# Editing a minibinder against an Enterobacteriaceae acetyltransferase

An arginine on a loop near the end of the chain marks one edge of the binding site on this Enterobacteriaceae acetyltransferase, offering a positive charge on a long, flexible stem. Its partner here is a 69-residue minibinder with three helices. All structures and outcomes are computed predictions, and none has been checked by experiment.

Target sequence: MKNYLKLNVKEKNIQIADQVIIDETAGEVVIGANTRICHGAVIQGPVVIGANCLIGNYAFIRPGTIISNGVKIGFATEIKNAVIEAEATIGPQCFIADSVVANQAYLGAQVRTSNHRLDEQPVSVRTPEGIIATGCDKLGCYIGQRSRLRG

Starting binder: MIDKIEEKIREIKEEVREEVREESEDGDFEPPDSPEAYEKMDEYSKRLLLKYDLRLLKKFKKLKKEILQ

Predicted structure:
Amino acid sequence: MKNYLKLNVKEKNIQIADQVIIDETAGEVVIGANTRICHGAVIQGPVVIGANCLIGNYAFIRPGTIISNGVKIGFATEIKNAVIEAEATIGPQCFIADSVVANQAYLGAQVRTSNHRLDEQPVSVRTPEGIIATGCDKLGCYIGQRSRLRG
Amino acid sequence: MIDKIEEKIREIKEEVREEVREESEDGDFEPPDSPEAYEKMDEYSKRLLLKYDLRLLKKFKKLKKEILQ
Repeated sequence: MKNYLKLNVKEKNIQIADQVIIDETAGEVVIGANTRICHGAVIQGPVVIGANCLIGNYAFIRPGTIISNGVKIGFATEIKNAVIEAEATIGPQCFIADSVVANQAYLGAQVRTSNHRLDEQPVSVRTPEGIIATGCDKLGCYIGQRSRLRG
Repeated sequence: MIDKIEEKIREIKEEVREEVREESEDGDFEPPDSPEAYEKMDEYSKRLLLKYDLRLLKKFKKLKKEILQ
């Protein structure tokens, strides 16, 4: 049933490009006003995306994700079961899972959280410049403002 | 209702900040807002920050369940 979504897109100035897949079979996808979803992005609910966001080409937003207002998500970045706080910028080809990205954080290219660990050790955040292991538990990390997370 | 999500996040952060401050030796905990501020923290303050971060993770997991139904 796409009529409900299309009505909300028009009323809220939501721009959804060609080849975007919004899959609500596991839960609702909510998108805020003035948000742009770029070509080839895939969003699998349940997901909430705030207002004034940019979801980059071929980004993959997976279930359990909350993206707050003013967030920018880079090309081909994958986000799963995470909270992205307002005004954060996440660069291209990142993998952010089971974690929280801090308000106004800037993450460069290829920042990657480890997957949920079966050995119950704290997960880690990998960058092209090394591994960052602070602010994490065995399920996820609080990422941002106090770490140098360059791509 | 997206505006309410940001409000809830601010409330959670303030709540956890105060919890950590009450548990601190002199009540002077403030989470850093930059890498430079973090690098200036002593080891005791960094342990408080870890406590703050872990509590935020727990509360944000609860928030996700409430919002995403």

Every edit is to the binder, and each trial is compared with the current lead, initially the starting design.

## Trial 1: I9E, D53N, F60H

Problem: Binder I9 and F60 lie against target E85, F60 also touches target V100, and binder D53 forms a salt bridge with that arginine, target R146. What do I9E, D53N and F60H do together?

Solution: Predicted affinity is far lower, and no reliable pose emerges. Possible causes include a new acid beside target E85 and a neutral amide facing target R146.

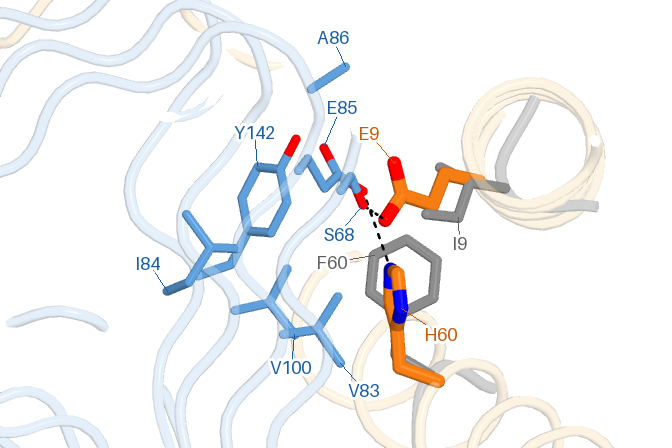
Binder edits F60H and I9E near target E85 and V100, with old side chains gray, new ones orange and target residues blue. Here and below, any dashes link polar atoms that lie close in one sampled model; the discussion ignores those that don't recur across predictions.

## Trial 2: I5Y, E6S, L57N

Problem: Binder I5 touches target I66, binder E6 hydrogen-bonds to target N69, and binder L57 nestles against target V100 and G140 through Y142. How do I5Y, E6S and L57N fare?

Solution: The predicted loss is large, and the binder's placement is uncertain. Asparagine may suit leucine's largely nonpolar pocket poorly, though the other edits could contribute.

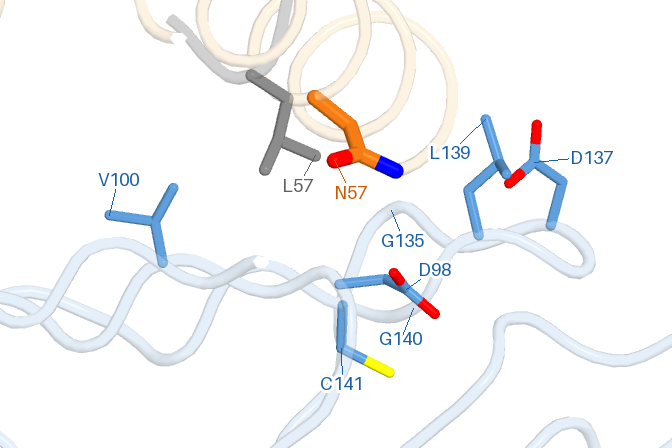
Binder edit L57N among target V100, G140 and C141.

## Trial 3: E6D

Problem: What happens when E6D alone shortens the acid that hydrogen-bonds to target N69?

Solution: Predicted affinity is about the same, so the current lead stays. Binder D6 bonds to target S68 and N69, suggesting that either acid can reach this polar spot.

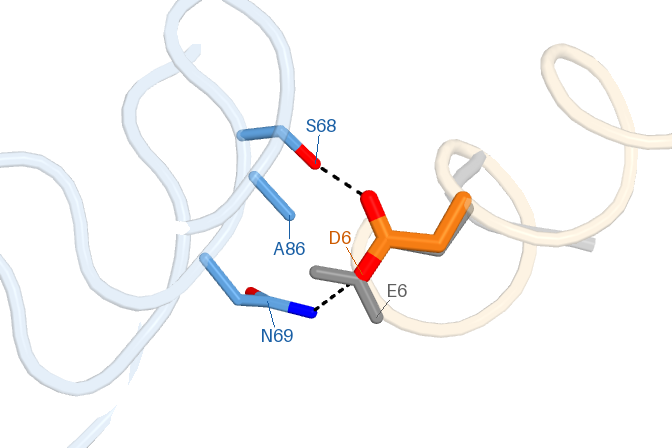
Binder edit E6D beside target S68 and N69.

## Trial 4: K61I

Problem: Binder K61, on the third helix, rests against target L139. What follows from K61I?

Solution: The modelled interaction gets weaker. The isoleucine finds no lasting partner, perhaps because its short, branched side chain lacks lysine's reach.

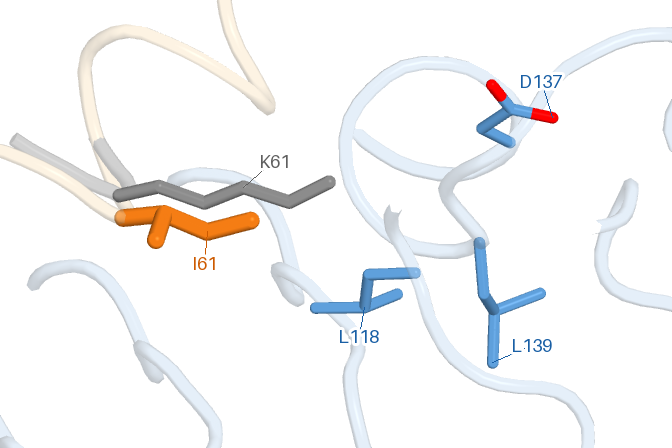
Binder edit K61I near target D137 and L139.

## Trial 5: I2L, K13W, F60M

Problem: Binder I2 touches target G50, binder K13 bonds to target E85 and Y142, and binder F60 covers target E85 and V100. What comes of I2L, K13W and F60M?

Solution: The variant underperforms badly in silico. Binder L2 keeps its contact, W13 hydrogen-bonds to target E85 without a salt bridge, and M60 retains only target V100. Lost charge pairing and reduced packing may both matter.

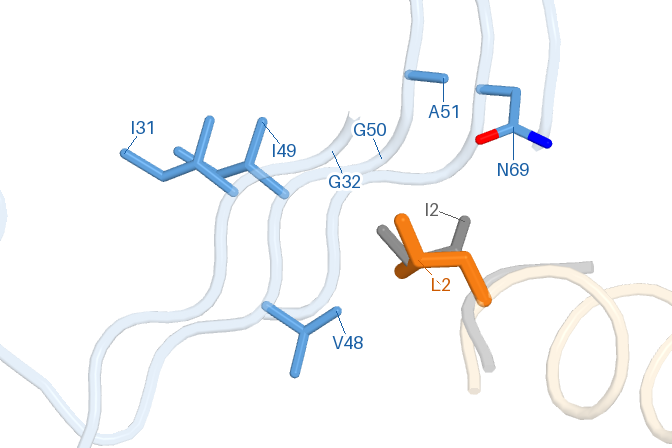
Binder edit I2L beside target V48 and G50.

## Trial 6: I2T, L50F, D53S

Problem: Binder I2 meets target G50, binder L50 grazes target G135, and binder D53 pairs with target R146. What is the effect of I2T, L50F and D53S?

Solution: Predicted affinity is much lower. Binder T2 gains a hydrogen bond to target N69, and binder F50 lies on target G135 and C136. However, the salt bridge disappears and binder P32, Y38 and L49 all leave target R146, which probably outweighs those additions.

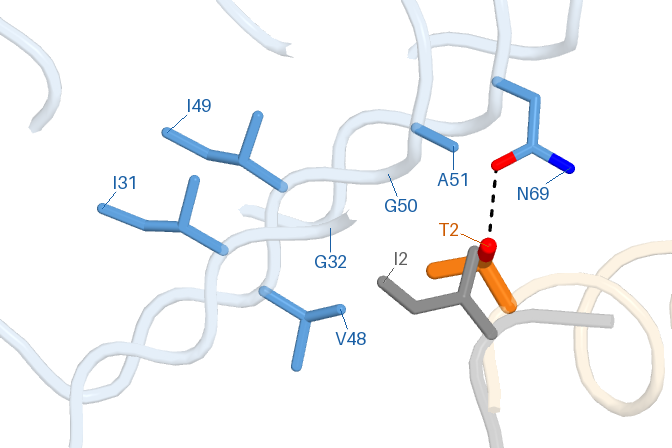
Binder edit I2T near target G50 and N69.

## Trial 7: K13I, L54S, L68D

Problem: Binder K13 pairs with target E85, binder L54 touches target D137, and binder L68 covers target P46, V47, V48, G64 and I66. How does the complex respond to K13I, L54S and L68D?

Solution: A large predicted loss follows, with no dependable pose. Placing an acid on a hydrophobic patch and removing a salt bridge are both plausible causes.

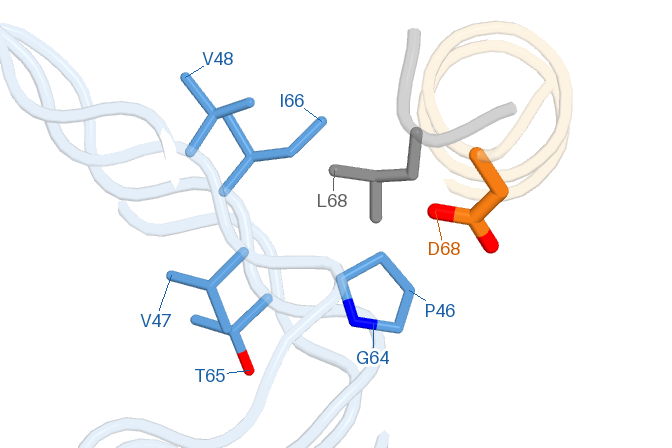
Binder edit L68D, laid onto the earlier design's pose, near target P46, V48 and I66.

## Trial 8: D53A

Problem: Besides pairing with target R146, binder D53 sits against target G135 and Y142. What does D53A do alone?

Solution: The modelled interaction gets far weaker, and the binder cannot be placed with confidence. This isolates position 53 as important, most likely because its negative charge holds the arginine.

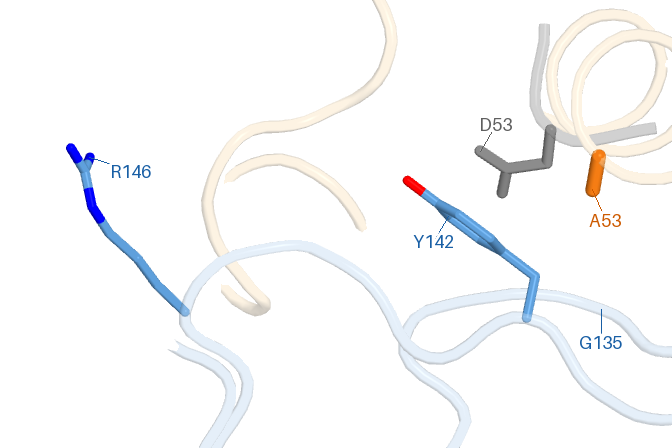
Binder edit D53A among target G135, Y142 and R146.

## Trial 9: L68F

Problem: Binder L68 ends the third helix on the patch around target P46, V48 and I66. What does L68F change?

Solution: Predicted affinity is higher, and this variant becomes the current lead. Binder F68 keeps leucine's contacts and adds target T65, so the broad ring probably covers this nonpolar surface more fully.

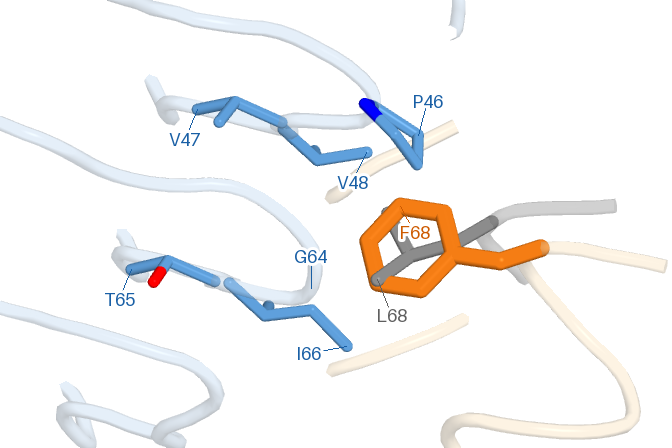
Binder edit L68F over target P46, V48, T65 and I66.

## Trial 10: P35W, L54V, L56Q

Problem: Binder P35, L54 and L56 touch target R146, D137 and Y142, respectively. Where do P35W, L54V and L56Q lead?

Solution: They bring a predicted loss. Binder W35 only brushes the target, V54 keeps its contact, and Q56 adds a hydrogen bond to target Y142. Tryptophan may fit less snugly than proline, but no edit is tested separately.

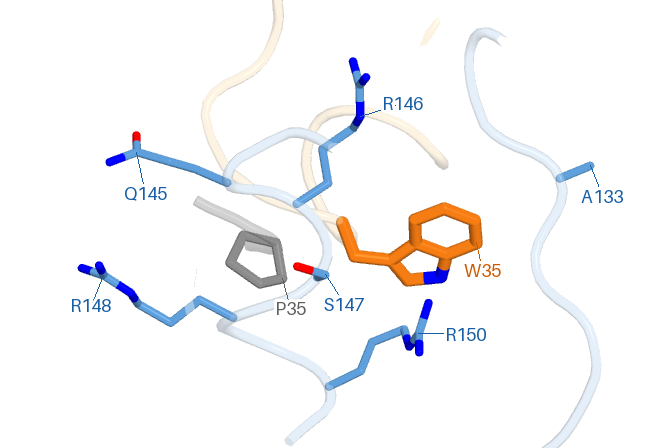
Binder edit P35W near target A133 and R146.

## Trial 11: I9V, D42S, I67V

Problem: Binder I9 touches target E85, binder D42 has no stable target contact, and binder I67 skims target V48 and I66. What results from I9V, D42S and I67V?

Solution: The variant outperforms the current lead in silico and replaces it. Binder V9 stays on target E85, binder V67 settles on target I66, and binder S42 remains off the interface. Elsewhere, binder E39 pairs with target R148 and binder D53 bonds to the backbone of target G135. These contacts do not reveal which edit helps.

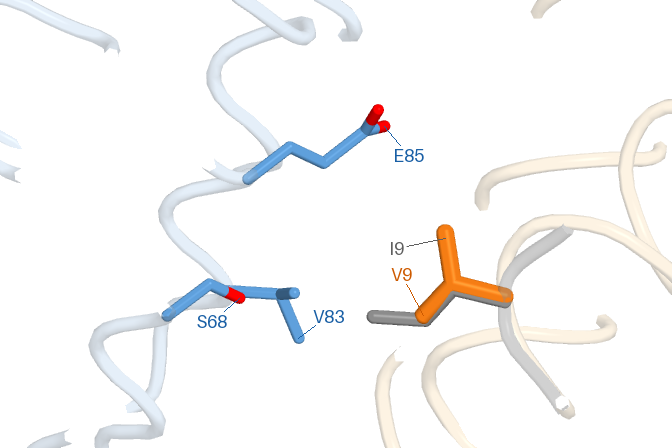
Binder edit I9V near target V83 and E85.

## Trial 12: L56F, K64Y, F68V

Problem: Binder L56 touches target Y142, binder K64 hydrogen-bonds to target N81, and binder F68 spans the hydrophobic patch. How do L56F, K64Y and F68V compare?

Solution: Predicted affinity is far lower, with no trustworthy pose. Valine may cover too little of the patch, and rigid tyrosine may be unable to reproduce lysine's bonds.

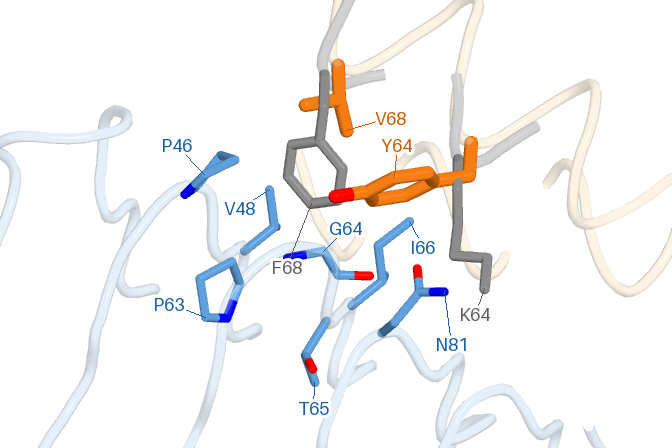
Binder edits K64Y and F68V, laid onto the earlier design's pose, near target V48, I66 and N81.

## Trial 13: D53E, K61H, K64Q

Problem: In the current lead, binder D53 pairs with target R146, binder K61 with target D137, and binder K64 bonds to target N81. What happens with D53E, K61H and K64Q?

Solution: The modelled interaction gets stronger, and all three edits carry forward. Binder E53 preserves the salt bridge, while H61 trades its own for a hydrogen bond to the backbone of target D98. Binder Q64 holds target N81 and adds the backbone of target G64, and binder Y38 now bonds to target R146. The added hydrogen bonds may explain the gain, which belongs to the set as a whole.

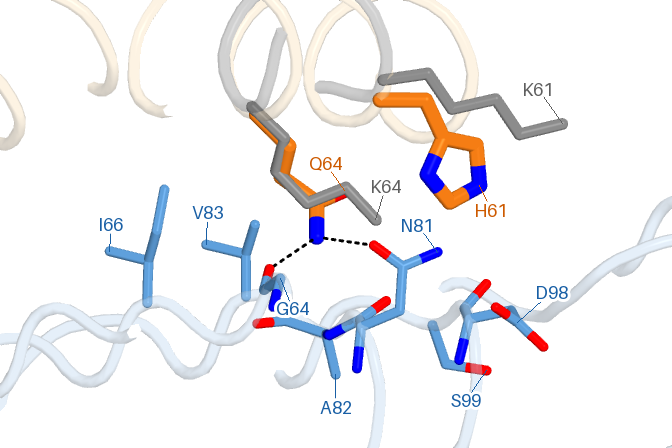
Binder edits K64Q and K61H near target G64, N81 and D98.

## Trial 14: I2F, D3Y, F68R

Problem: Binder I2 lies on target V48, G50 and S68, binder D3 grazes target N69, and binder F68 covers the patch around target V48 and I66. What do I2F, D3Y and F68R bring?

Solution: The predicted loss is large, and the pose shifts. Binder F2 moves to target E28, binder Y3 has no steady partner, and binder R68 reaches target P63 but leaves target V48 and I66. Uncovering those nonpolar residues is a likely cost.

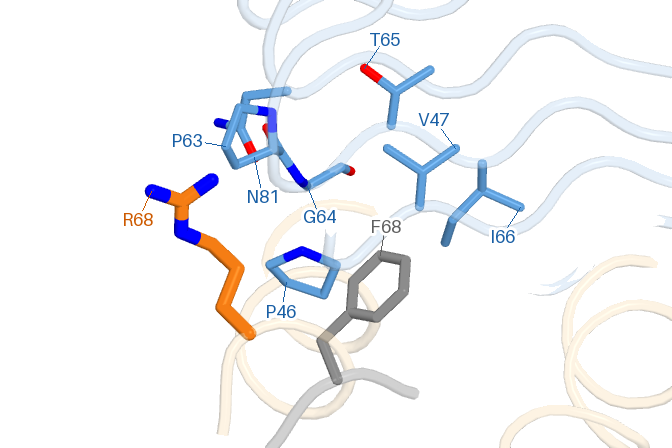
Binder edit F68R near target P46, P63 and G64.

## Trial 15: M1F, I5Y, Y52T

Problem: Binder M1 touches target V48, binder I5 brushes target V48 and I66, and binder Y52 skims target Q145. How do M1F, I5Y and Y52T perform?

Solution: They underperform by a wide margin in silico. Binder F1 sits on target V48, binder Y5 on target I66, and binder T52 loses touch. Binder I2 leaves target V48 and S68, hinting that the rings crowd the first helix.

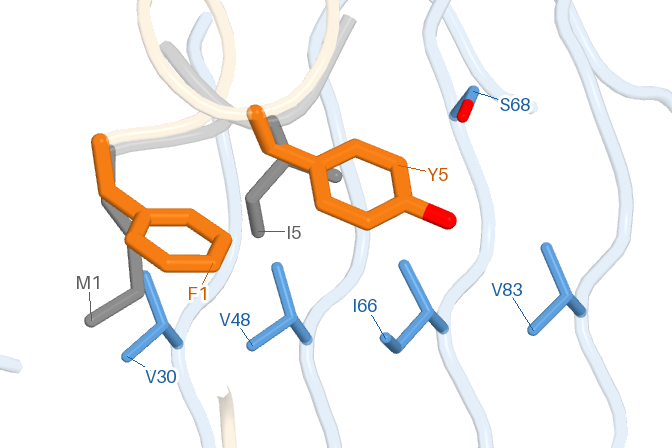
Binder edits I5Y and M1F near target V48 and I66.

## Trial 16: P35W, E53K, Q64A

Problem: Binder P35 touches target S147 and R148, binder E53 pairs with target R146, and binder Q64 bonds to target G64 and N81. What follows from P35W, E53K and Q64A?

Solution: The modelled interaction gets much weaker, leaving the pose unresolved. Lysine would be expected to repel target R146, and alanine has no side-chain hydrogen bonds to offer.

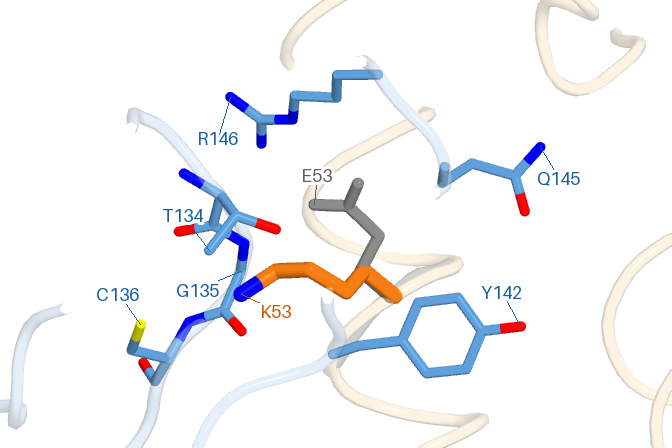
Binder edit E53K, laid onto the earlier design's pose, near target Y142 and R146.

## Trial 17: Y38D

Problem: Binder Y38, on the second helix, lies against target R146 and hydrogen-bonds to it. What does Y38D do?

Solution: Predicted affinity is lower. Binder D38 forms a salt bridge with target R146, but binder P32 loses its hydrogen bond to target Q145 and binder P35 leaves target S147. With binder E53 already supplying charge, tyrosine's bulk may be worth more than another acid.

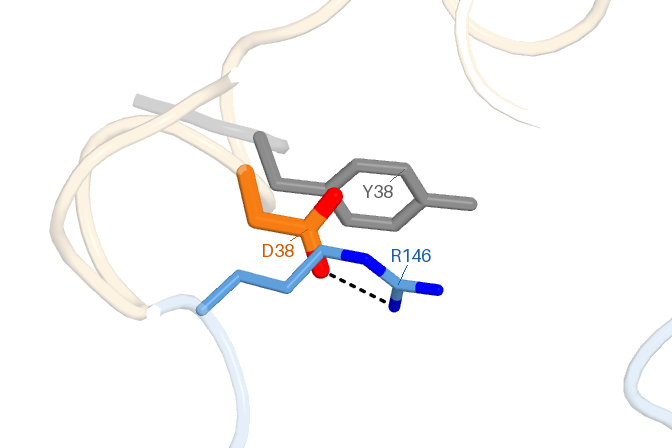
Binder edit Y38D beside target R146.

## What this target wants from a binder

The best design comes from trial 13 and carries I9V, D42S, D53E, K61H, K64Q, I67V and L68F. Its modelled interface is confident, and its predicted affinity is far higher than the starting design's.

Final binder: MIDKIEEKVREIKEEVREEVREESEDGDFEPPDSPEAYEKMSEYSKRLLLKYELRLLKKFHKLQKEVFQ

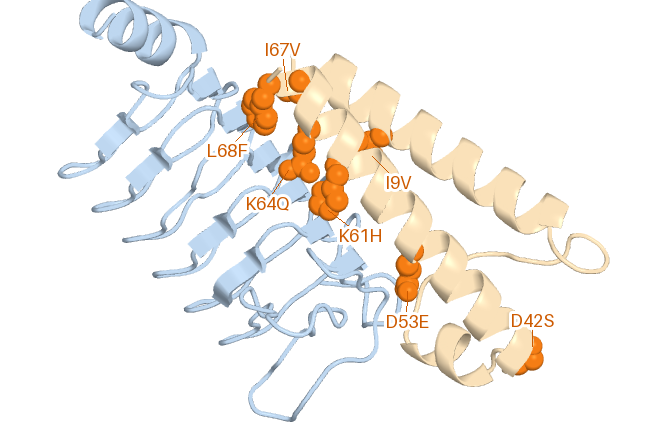
The final complex, with the target pale blue, the binder pale orange and side chains that differ from the start as orange spheres.

The predictions favor an acid at binder position 53 facing target R146, with tyrosine at binder 38 alongside. At binder 68 they favor phenylalanine over leucine for the patch around target P46, V48 and I66. Binder 61 does better with lysine than isoleucine, histidine also fits, and binder 6 accepts either acid.

Evidence from combined edits is less direct. It supports keeping binder K13 paired with target E85, binder L57 and F60 as hydrophobic packing along the third helix, and a flexible hydrogen-bonding residue such as glutamine at binder 64.

The changes to avoid, on these predictions, are removing or reversing the charge at binder 53 and putting small or charged side chains at binder 68. Bulky rings near the start of the first helix or at binder 35 also appear only in variants with predicted losses.